Biochemist: An arginine sits at the end of a short helix, right beside an aspartate, in the site this antibody Fv faces. The target is an ABC-type transport auxiliary lipoprotein component domain-containing protein from Rhodospirillales, possibly just one domain of it.

The target sequence is: MVMRNTVTAALLLFVLTACTGPAAPPDAFYRIEVAAPAQRLPKPVLPGVLEVNRLTSDGVAAERAVAFARTEGGALAHYKYDFWSEPPGILLQDRLEHYLSESGLAGRVVTPELRVLSDWVLRGKVRRFEQIADRSEVVADLELAVVGARDGRLVLLETYAVRIPAASDRVEDAARAMEKAVNEIFARFLADLARASASIPLR

The starting Fv, numbered sequentially along each chain, is: VH: EVKLVESGGGLVKPGGSLKLSCTASGINFAKHRYSWVRQIPEKRLEWVASINIAGNTFYPDSVKGRFTISRDNVRNILYLQMSSLRSEDTALYYCARGFNLDYWGQGTLVTVSS VL: DIVMTQAAFSNPVTLGTSASISCRSTKSVVDSYGLNYLYWYLQKPGQSPQLLIYQNPNRASGVPDRFSSSGSGTDFTLRISRVEAEDVGVYYCAQNLTDLLTFGGGTKLEIK

Backbone model:
């Protein structure tokens, strides 16, 4: 009498089941949309060409992956599957160029890639651009400056720090809150720049 | 689908102890703050414990020293260890997710009586 | 301790009309950044509480725009325009300024 062993088939099925763990979630890419300025300026307060440079960032904020801290003041990390549509410095440059173009602030708004001679240069630094997960909040902290392109004359240098609540600690809700933060910063910056430009005599 | 399910409620005598569990599914458990909130039937809500993402815990004076909130991020379970129970601890106990309490379980009933 | 105070009942309302629910805190619930740590929750009959408003005046996901919340650091109002039958329940305000969460006593909304 010959006994047949079927343990091998059962073992293979068990191994295949063990190796098929949960699938990784798909990558999510978040856009930031900026509303048009509330009003168009009747005439430019920065006549000529304004060049909007890419905003520089400290290492963690330089990456496309969404940055977060578990708690306020905690270590920064990145989400594995959640990204901004572009790195924050590029994303904010693009949105700011468009926003300022629609505002009528300058005669023309360009980026450096167009290689147009500029009269004014906008520079910026992304100091914070992160979710505070435990509090379901986001922080955006941007330093923005406008200077004369040839003489370096300072028109405006300001830091804009906002903290915006999100509906939950989910990354999608953090992205919507960050969109509100960017919209608020751009509106404040435009108002400040318009005032600073109007009150400083041209050479 | 997010799901929070409380368990471990029941009848207990004054001075006794009870450990509640809240099992989470459909979410990344370790990435969230959690709270326990209790409700005496047809009465107000009362917060009793929170644990943040870093593991720091918070309690009102009414339960401090008697209740301990904890979390097992490997097994995706939130706990409430209750001791020195009093009749006024009789309530429906909810677990809730996040700083905003944006998702609540169905609750588990704790009855403290002789 | 920040005590949150609500009236236990609102006046019964006719469907399609507006309702207002008040909440008062003993201290400001606004932090040094200007964030308003006031919340509103609805508990429908036989259900768990659900978030309506987070950090005043923000509506939670899926909450209709006929719900709105306004107020200062200590006095807050939840307004419900065009009340529907599904709006019946108890409305709780809450604050979480200092990680020591406190709820109001709840205000029951009734339909005539």
């Amino acid at each position: 009498m010959v006994m047949r062993n079927t343990v091998t088939a059962a073992l293979l099925l068990f191994v295949l089941t063990a190796c098929t763990g949960p699938a990784a979630p798909p990558d999510a890419f978040y856009r930031i949309e900026v509303a048009a300025p509330a009003q168009r300026l009747p005439k430019p307060v920065l006549p000529g060409v304004l060049e909007v440079n890419r905003l520089t960032s400290d290492g963690v904020a330089a990456e496309r992956a969404v940055a977060f801290a578990r708690t306020e003041g905690g270590a920064l990390a990145h989400y594995k599957y959640d990204f901004w549509s572009e790195p924050p410095g590029i994303l904010l440059q693009d949105r700011l160029e468009h926003y300022l173009s629609e505002s009528g602030l300058a005669g023309r708004v360009v980026t450096p890639e167009l290689r147009v001679l500029s009269d004014w240069v906008l520079r910026g630094k992304v100091r914070r651009f992160e979710q505070i997960a435990d509090r379901s909040e986001v922080v955006a902290d941007l330093e923005l400056a406008v200077v004369g392109a040839r003489d370096g004359r300072l028109v405006l240098l300001e830091t804009y720090a906002v903290r915006i609540p999100a509906a939950s600690d989910r990354v999608e809700d953090a992205a919507r809150a960050m969109e509100k933060a960017v919209n608020e910063i751009f509106a404040r910056f435009l108002a400040d720049l318009a005032r600073a430009s109007a009150s400083i005599p041209l050479r | 689908e997010v799901k929070l399910v409380e368990s471990g409620g029941g009848l207990v005598k004054p001075g006794g102890s009870l450990k509640l569990s809240c099992t989470a599914s459909g979410i990344n458990f370790a990435k969230h703050r959690y709270s326990w909130v209790r409700q005496i039937p047809e009465k107000r809500l009362e917060w009793v414990a929170s644990i943040n993402i870093a593991g720091n815990t918070f309690y009102p004076d009414s339960v401090k020293g008697r209740f301990t909130i904890s979390r097992d991020n490997v097994r995706n379970i939130l706990y409430l260890q209750m001791s020195s129970l009093r009749s006024e601890d009789t309530a429906l106990y909810y677990c809730a997710r996040g700083f905003n309490l944006d998702y609540w379980g169905q609750g588990t009933l704790v009855t403290v009586s002789s | 301790d920040i005590v949150m105070t609500q009236a236990a009942f609102s006046n019964p309302v006719t469907l399609g009309t507006s309702a207002s629910i008040s909440c008062r805190s003993t201290k400001s619930v606004v932090d040094s950044y200007g964030l308003n740590y006031l919340y509103w929750y609805l508990q429908k009959p036989g259900q768990s509480p659900q978030l309506l408003i987070y950090q005043n005046p923000n509506r939670a996901s899926g909450v209709p725009d006929r719900f709105s919340s306004s107020g200062s650091g200590t006095d807050f109002t939840l307004r419900i325009s065009r009340v529907e039958a599904e709006d019946v329940g108890v409305y709780y305000c809450a604050q979480n300024l200092t990680d020591l969460l406190t709820f109001g006593g709840g205000t029951k909304l009734e339909i005539k």

Structural biologist: That arginine is target Arg135. Every structure and outcome here is a model's prediction, untested by experiment. Each candidate is compared with the template, the best design so far.

Biochemist: How does VL tyrosine 37 to glutamate change binding?

Structural biologist: It sharply erodes predicted binding. In CDR-L1, Tyr37 lies against target Arg135 and hydrogen-bonds to it and to Glu137. The candidate has no reliable pose. Glutamate might suit the arginine, but it removes the ring and probably repels Glu137.

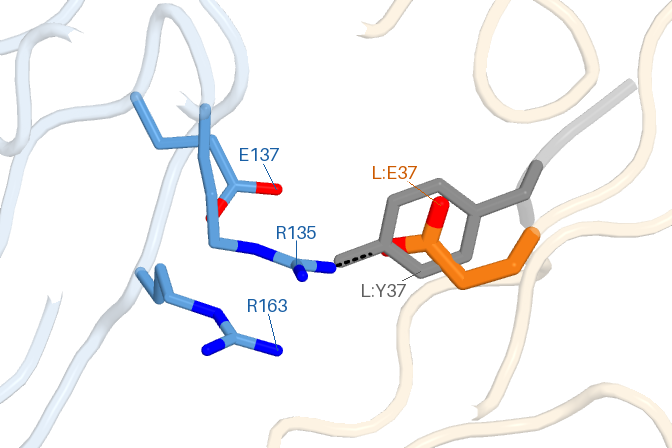
VL tyrosine 37 to glutamate beside Arg135, Glu137 and Arg163, with the old side chain gray, the new one orange and target residues blue. Each close-up shows one of several predicted models, with close polar atoms joined by dashes; the description keeps to bonds found in a majority of the models.

Biochemist: What is the net effect of VH phenylalanine 99 to aspartate?

Structural biologist: A large predicted loss. Phe99, in CDR-H3, rests against target Arg135, and with aspartate the model cannot place the Fv confidently. An opposite charge apparently cannot replace an aromatic face against this arginine.

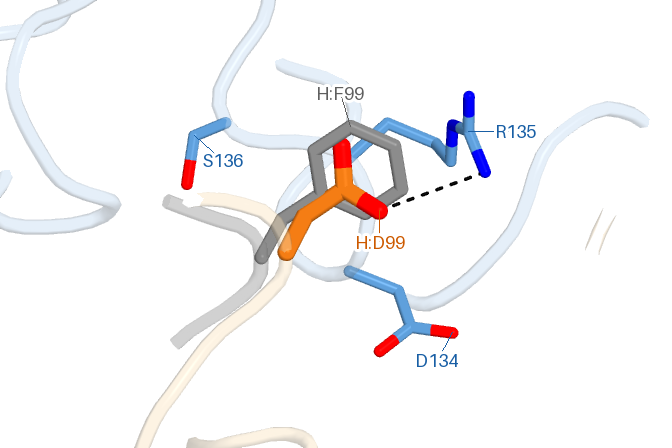
VH phenylalanine 99 to aspartate, with target Asp134, Arg135 and Ser136.

Biochemist: Is my colleague right that VL glutamine 55 to tryptophan binds more poorly than the template?

Structural biologist: Yes, far more poorly, by prediction. Gln55, in CDR-L2, hydrogen-bonds to target Glu137 and touches Pro165. No dependable complex emerges with tryptophan, whose indole may be too bulky for that space.

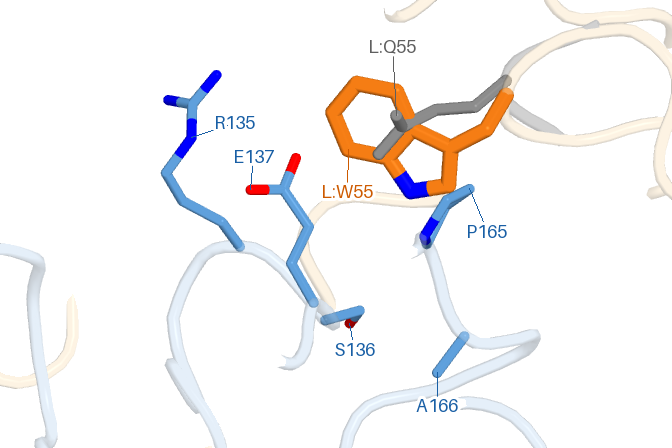
VL glutamine 55 to tryptophan, laid onto the template's pose, with target Arg135, Glu137 and Pro165.

Biochemist: What's the verdict on VH phenylalanine 99 to glutamine?

Structural biologist: Unfavourable, with much weaker predicted binding. The ring against target Arg135 is gone and the pose becomes uncertain. Glutamine is neutral, so aspartate's charge is unlikely to be the whole problem.

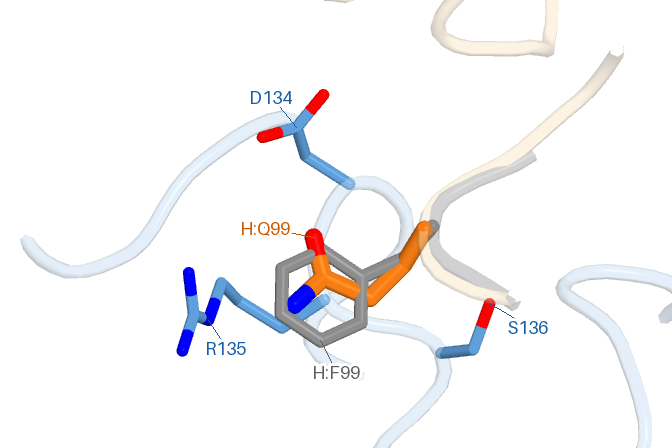
VH phenylalanine 99 to glutamine, near target Asp134, Arg135 and Ser136.

Biochemist: Your call on VH asparagine 100 to proline: keep, cut or indifferent?

Structural biologist: Cut; modelled binding worsens greatly. Asn100 hydrogen-bonds to the backbone of target Ala166 and Ala167. Proline cannot donate hydrogen bonds and may also distort CDR-H3, though the pose is too uncertain to tell.

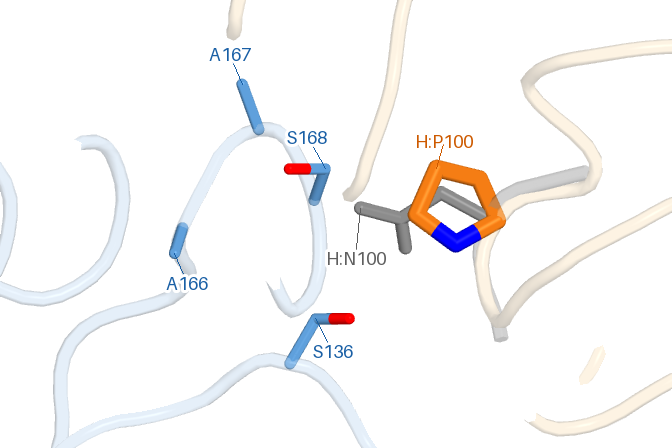
VH asparagine 100 to proline, with target Ser136, Ala166 and Ala167.

Biochemist: Is VH phenylalanine 99 to asparagine better, worse or the same?

Structural biologist: Far worse in prediction, again without a trustworthy pose. Aspartate, glutamine and asparagine all give up the ring, which suggests that target Arg135 needs a broad nonpolar face here.

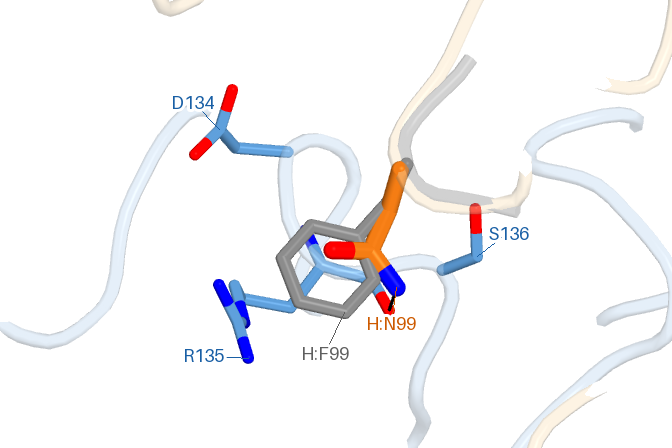
VH phenylalanine 99 to asparagine, alongside target Asp134, Arg135 and Ser136.

Biochemist: What does VL tyrosine 54 to valine do to binding?

Structural biologist: It erodes predicted binding. This framework tyrosine covers target Pro165, Ala166 and Ala167 and hydrogen-bonds to the Ala167 backbone. Valine, seemingly too short, makes no lasting contact. VL Tyr33 picks up target Ala161, but VH Asn100 loses its backbone bonds and VH Asn52 leaves target Asp134.

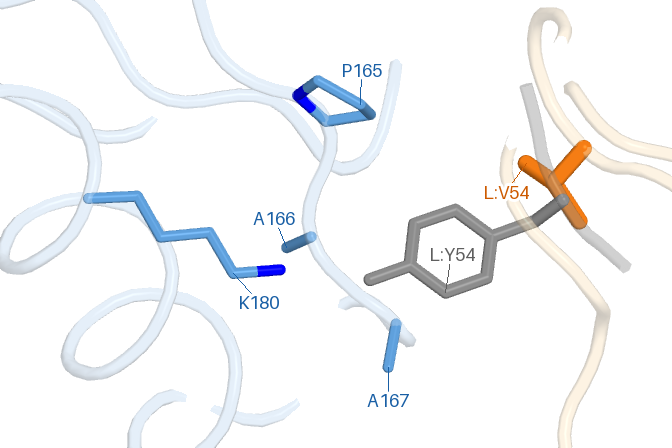
VL tyrosine 54 to valine, with target Pro165, Ala166 and Ala167.

Biochemist: And the net effect of VH arginine 33 to threonine?

Structural biologist: A large loss in computed binding. Arg33, in CDR-H1, forms a salt bridge with target Asp134. Threonine has neither the charge nor the reach, which may be why no convincing pose remains.

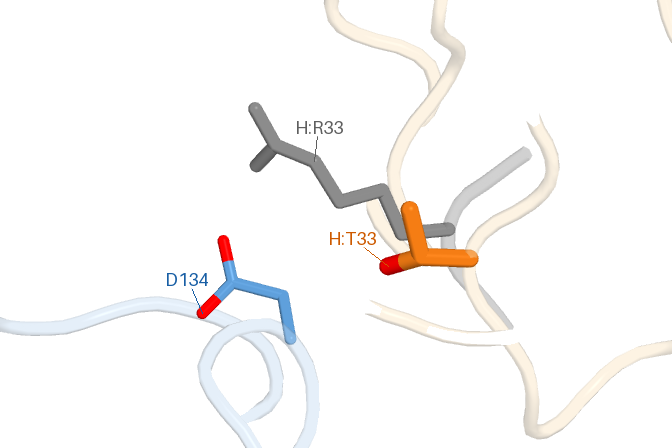
VH arginine 33 to threonine, with target Asp134.

Biochemist: My colleague expects weaker binding from VH aspartate 102 to isoleucine. Is that so?

Structural biologist: No, it is predicted to bind more strongly. Asp102, in CDR-H3, sits close to target Asp169, like charge against like. Isoleucine removes that presumed repulsion and settles against target Ser168. This candidate becomes the template.

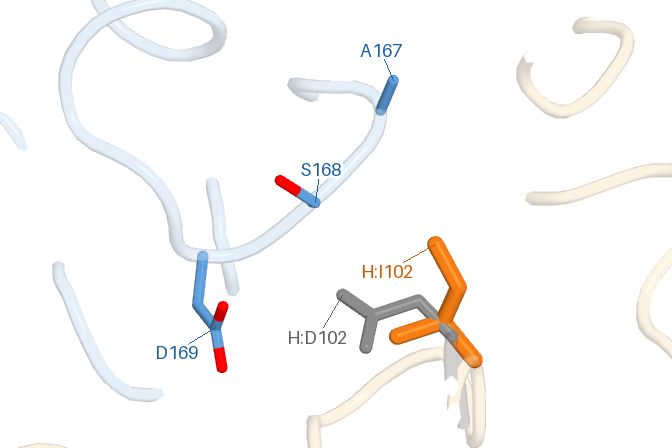
VH aspartate 102 to isoleucine, with target Ser168 and Asp169.

Biochemist: Your verdict on VL glutamine 55 to valine?

Structural biologist: Favourable: predicted binding improves. Valine gives up the hydrogen bond to target Glu137 but stays against Pro165, which VL Leu35 now reaches too. Given the tryptophan result, a compact nonpolar side chain seems to suit the proline's ring. Val55 joins VH Ile102 in the template.

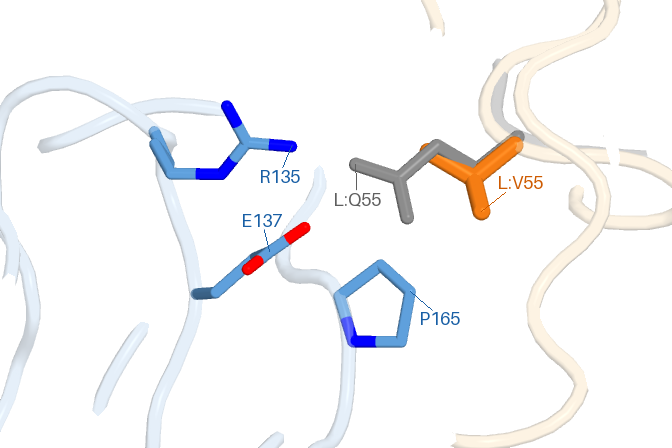
VL glutamine 55 to valine, with target Glu137 and Pro165.

Biochemist: Keep, cut or indifferent on VH asparagine 52 to tyrosine?

Structural biologist: Indifferent; predicted binding is about flat. Asn52, in CDR-H2, touches target Asp134. The candidate adopts a different pose, with tyrosine against target Leu156, Glu158 and Asp192 and hydrogen-bonded to the last. That says little about the original site, and the template stays.

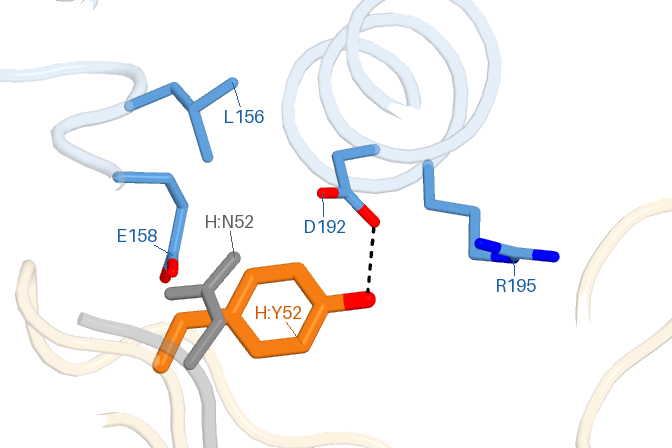
VH asparagine 52 to tyrosine, the old binder laid onto the new pose, with target Leu156, Glu158 and Asp192.

Biochemist: Is VH asparagine 100 to arginine better, worse or the same?

Structural biologist: Better, by prediction. Asparagine bonds to the backbone of target Ala166 and Ala167; the longer arginine spans Ser136 and Ala166, plausibly because its guanidinium suits backbone carbonyls. VL Tyr33 gains target Ala161 and Val162. Meanwhile VH Asn52 leaves Asp134, and VL Tyr54 loses Ala166 and its bond to Ala167. Arg100 enters the template.

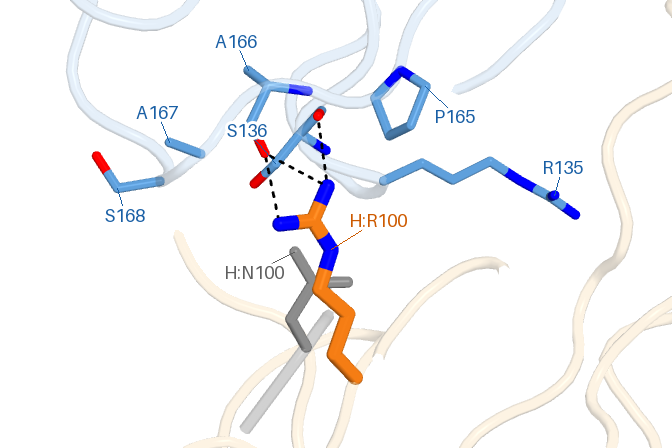
VH asparagine 100 to arginine, with target Ser136, Ala166 and Ala167.

Biochemist: How does VL tyrosine 37 to phenylalanine affect binding?

Structural biologist: It erodes predicted binding severely. In this template, Tyr37 leans on target Glu137 and hydrogen-bonds to it. Phenylalanine lacks the hydroxyl and lies against Arg135 instead. Together with the glutamate result, that points to a need for a hydrogen-bond donor facing Glu137.

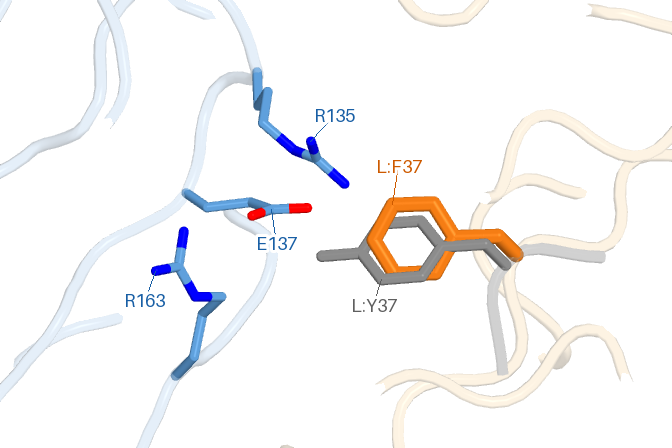
VL tyrosine 37 to phenylalanine, with target Arg135, Glu137 and Arg163.

Biochemist: What is the net result of VH arginine 100 to glycine?

Structural biologist: A predicted loss. The bonds to the backbone of target Ser136 and Ala166 vanish, and glycine holds no steady contact. VL Tyr33 trades target Ala161 and Val162 for a hydrogen bond to Arg163. VH Asn52 and Ile102 regain target Asp134 and Ser168 respectively, apparently without compensating.

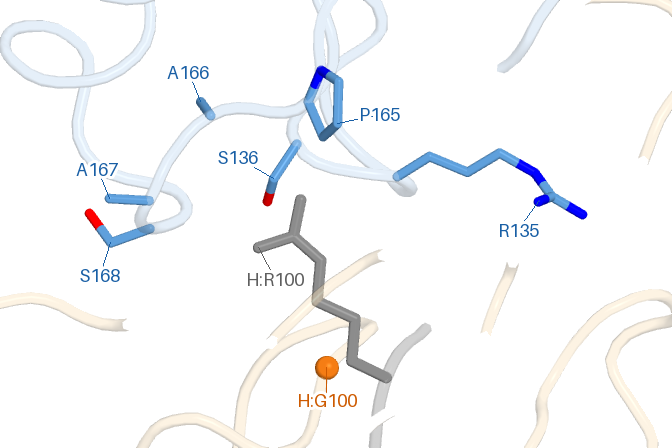
VH arginine 100 to glycine, with target Ser136 and Ala166.

Biochemist: Does VH arginine 33 to tyrosine bind more poorly, as my colleague thinks?

Structural biologist: Yes, the prediction agrees. Arginine lies along target Asp134 and forms a salt bridge; tyrosine only grazes it. VH Ile53 also loses its backbone hydrogen bond to Asp134, while VH His32 loses packing, and VH Arg97 a salt bridge, with target Asp169. Bulk seems no substitute for the charge.

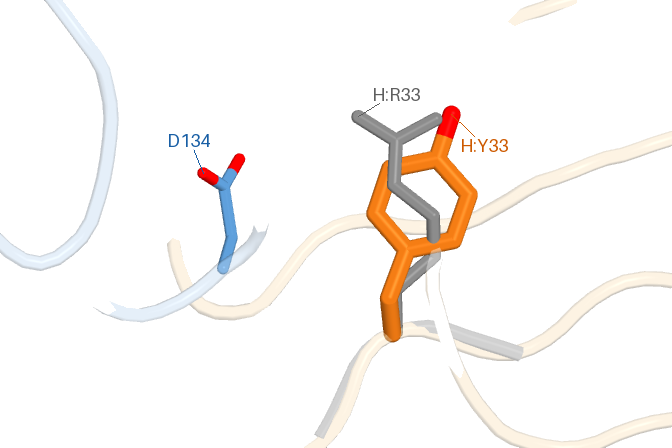
VH arginine 33 to tyrosine, beside target Asp134.

Biochemist: What's the verdict on VL tyrosine 33 to glutamate?

Structural biologist: Unfavourable, with weaker modelled binding. This CDR-L1 tyrosine covers target Ala161, Val162 and Arg163 along a strand. Glutamate touches only Arg163 and forms no salt bridge, so the lost coverage is the likely cost.

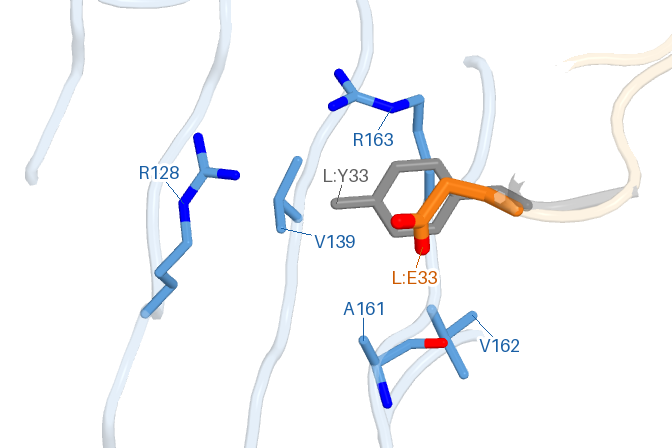
VL tyrosine 33 to glutamate, with target Ala161, Val162 and Arg163.

Biochemist: Which design comes out best overall?

Structural biologist: The template carrying VH aspartate 102 to isoleucine, VL glutamine 55 to valine and VH asparagine 100 to arginine. Its predicted binding is far better than the starting Fv's, and its interface is confidently modelled.

Its sequence is: VH: EVKLVESGGGLVKPGGSLKLSCTASGINFAKHRYSWVRQIPEKRLEWVASINIAGNTFYPDSVKGRFTISRDNVRNILYLQMSSLRSEDTALYYCARGFRLIYWGQGTLVTVSS VL: DIVMTQAAFSNPVTLGTSASISCRSTKSVVDSYGLNYLYWYLQKPGQSPQLLIYVNPNRASGVPDRFSSSGSGTDFTLRISRVEAEDVGVYYCAQNLTDLLTFGGGTKLEIK

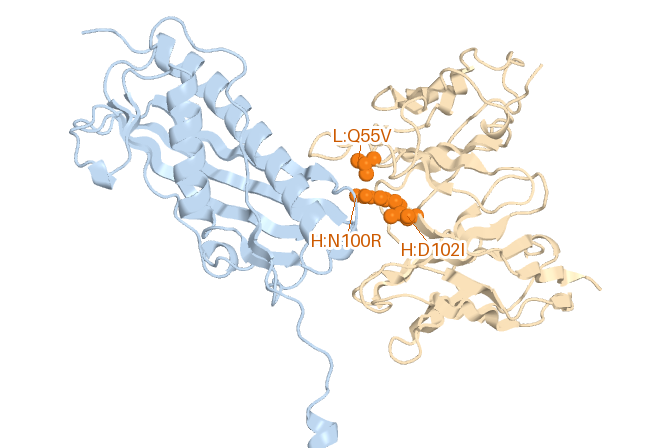
The whole final complex, target pale blue and binder pale orange, with side chains that differ from the start as orange spheres.

Biochemist: So what does this target want from a binder?

Structural biologist: The predictions favor an aromatic ring at VH 99 against target Arg135, whose charge VL Asp99 already pairs with. They favor arginine at VH 33 for Asp134, tyrosine at VL 37 for Glu137, and a long hydrogen-bond donor at VH 100 for the Ser136 and Ala166 backbone. The stretch from target Ala161 to Pro165 suits tyrosines at VL 33 and 54 and a compact valine at VL 55.

Near target Asp169, which VH His32 and Arg97 engage, avoid an acid at VH 102. Isoleucine has no steady contact there in the final model, so removing the charge may be what matters. The predictions also argue against tryptophan at VL 55, proline or glycine at VH 100, and trading interface rings for acids merely because a target arginine is nearby.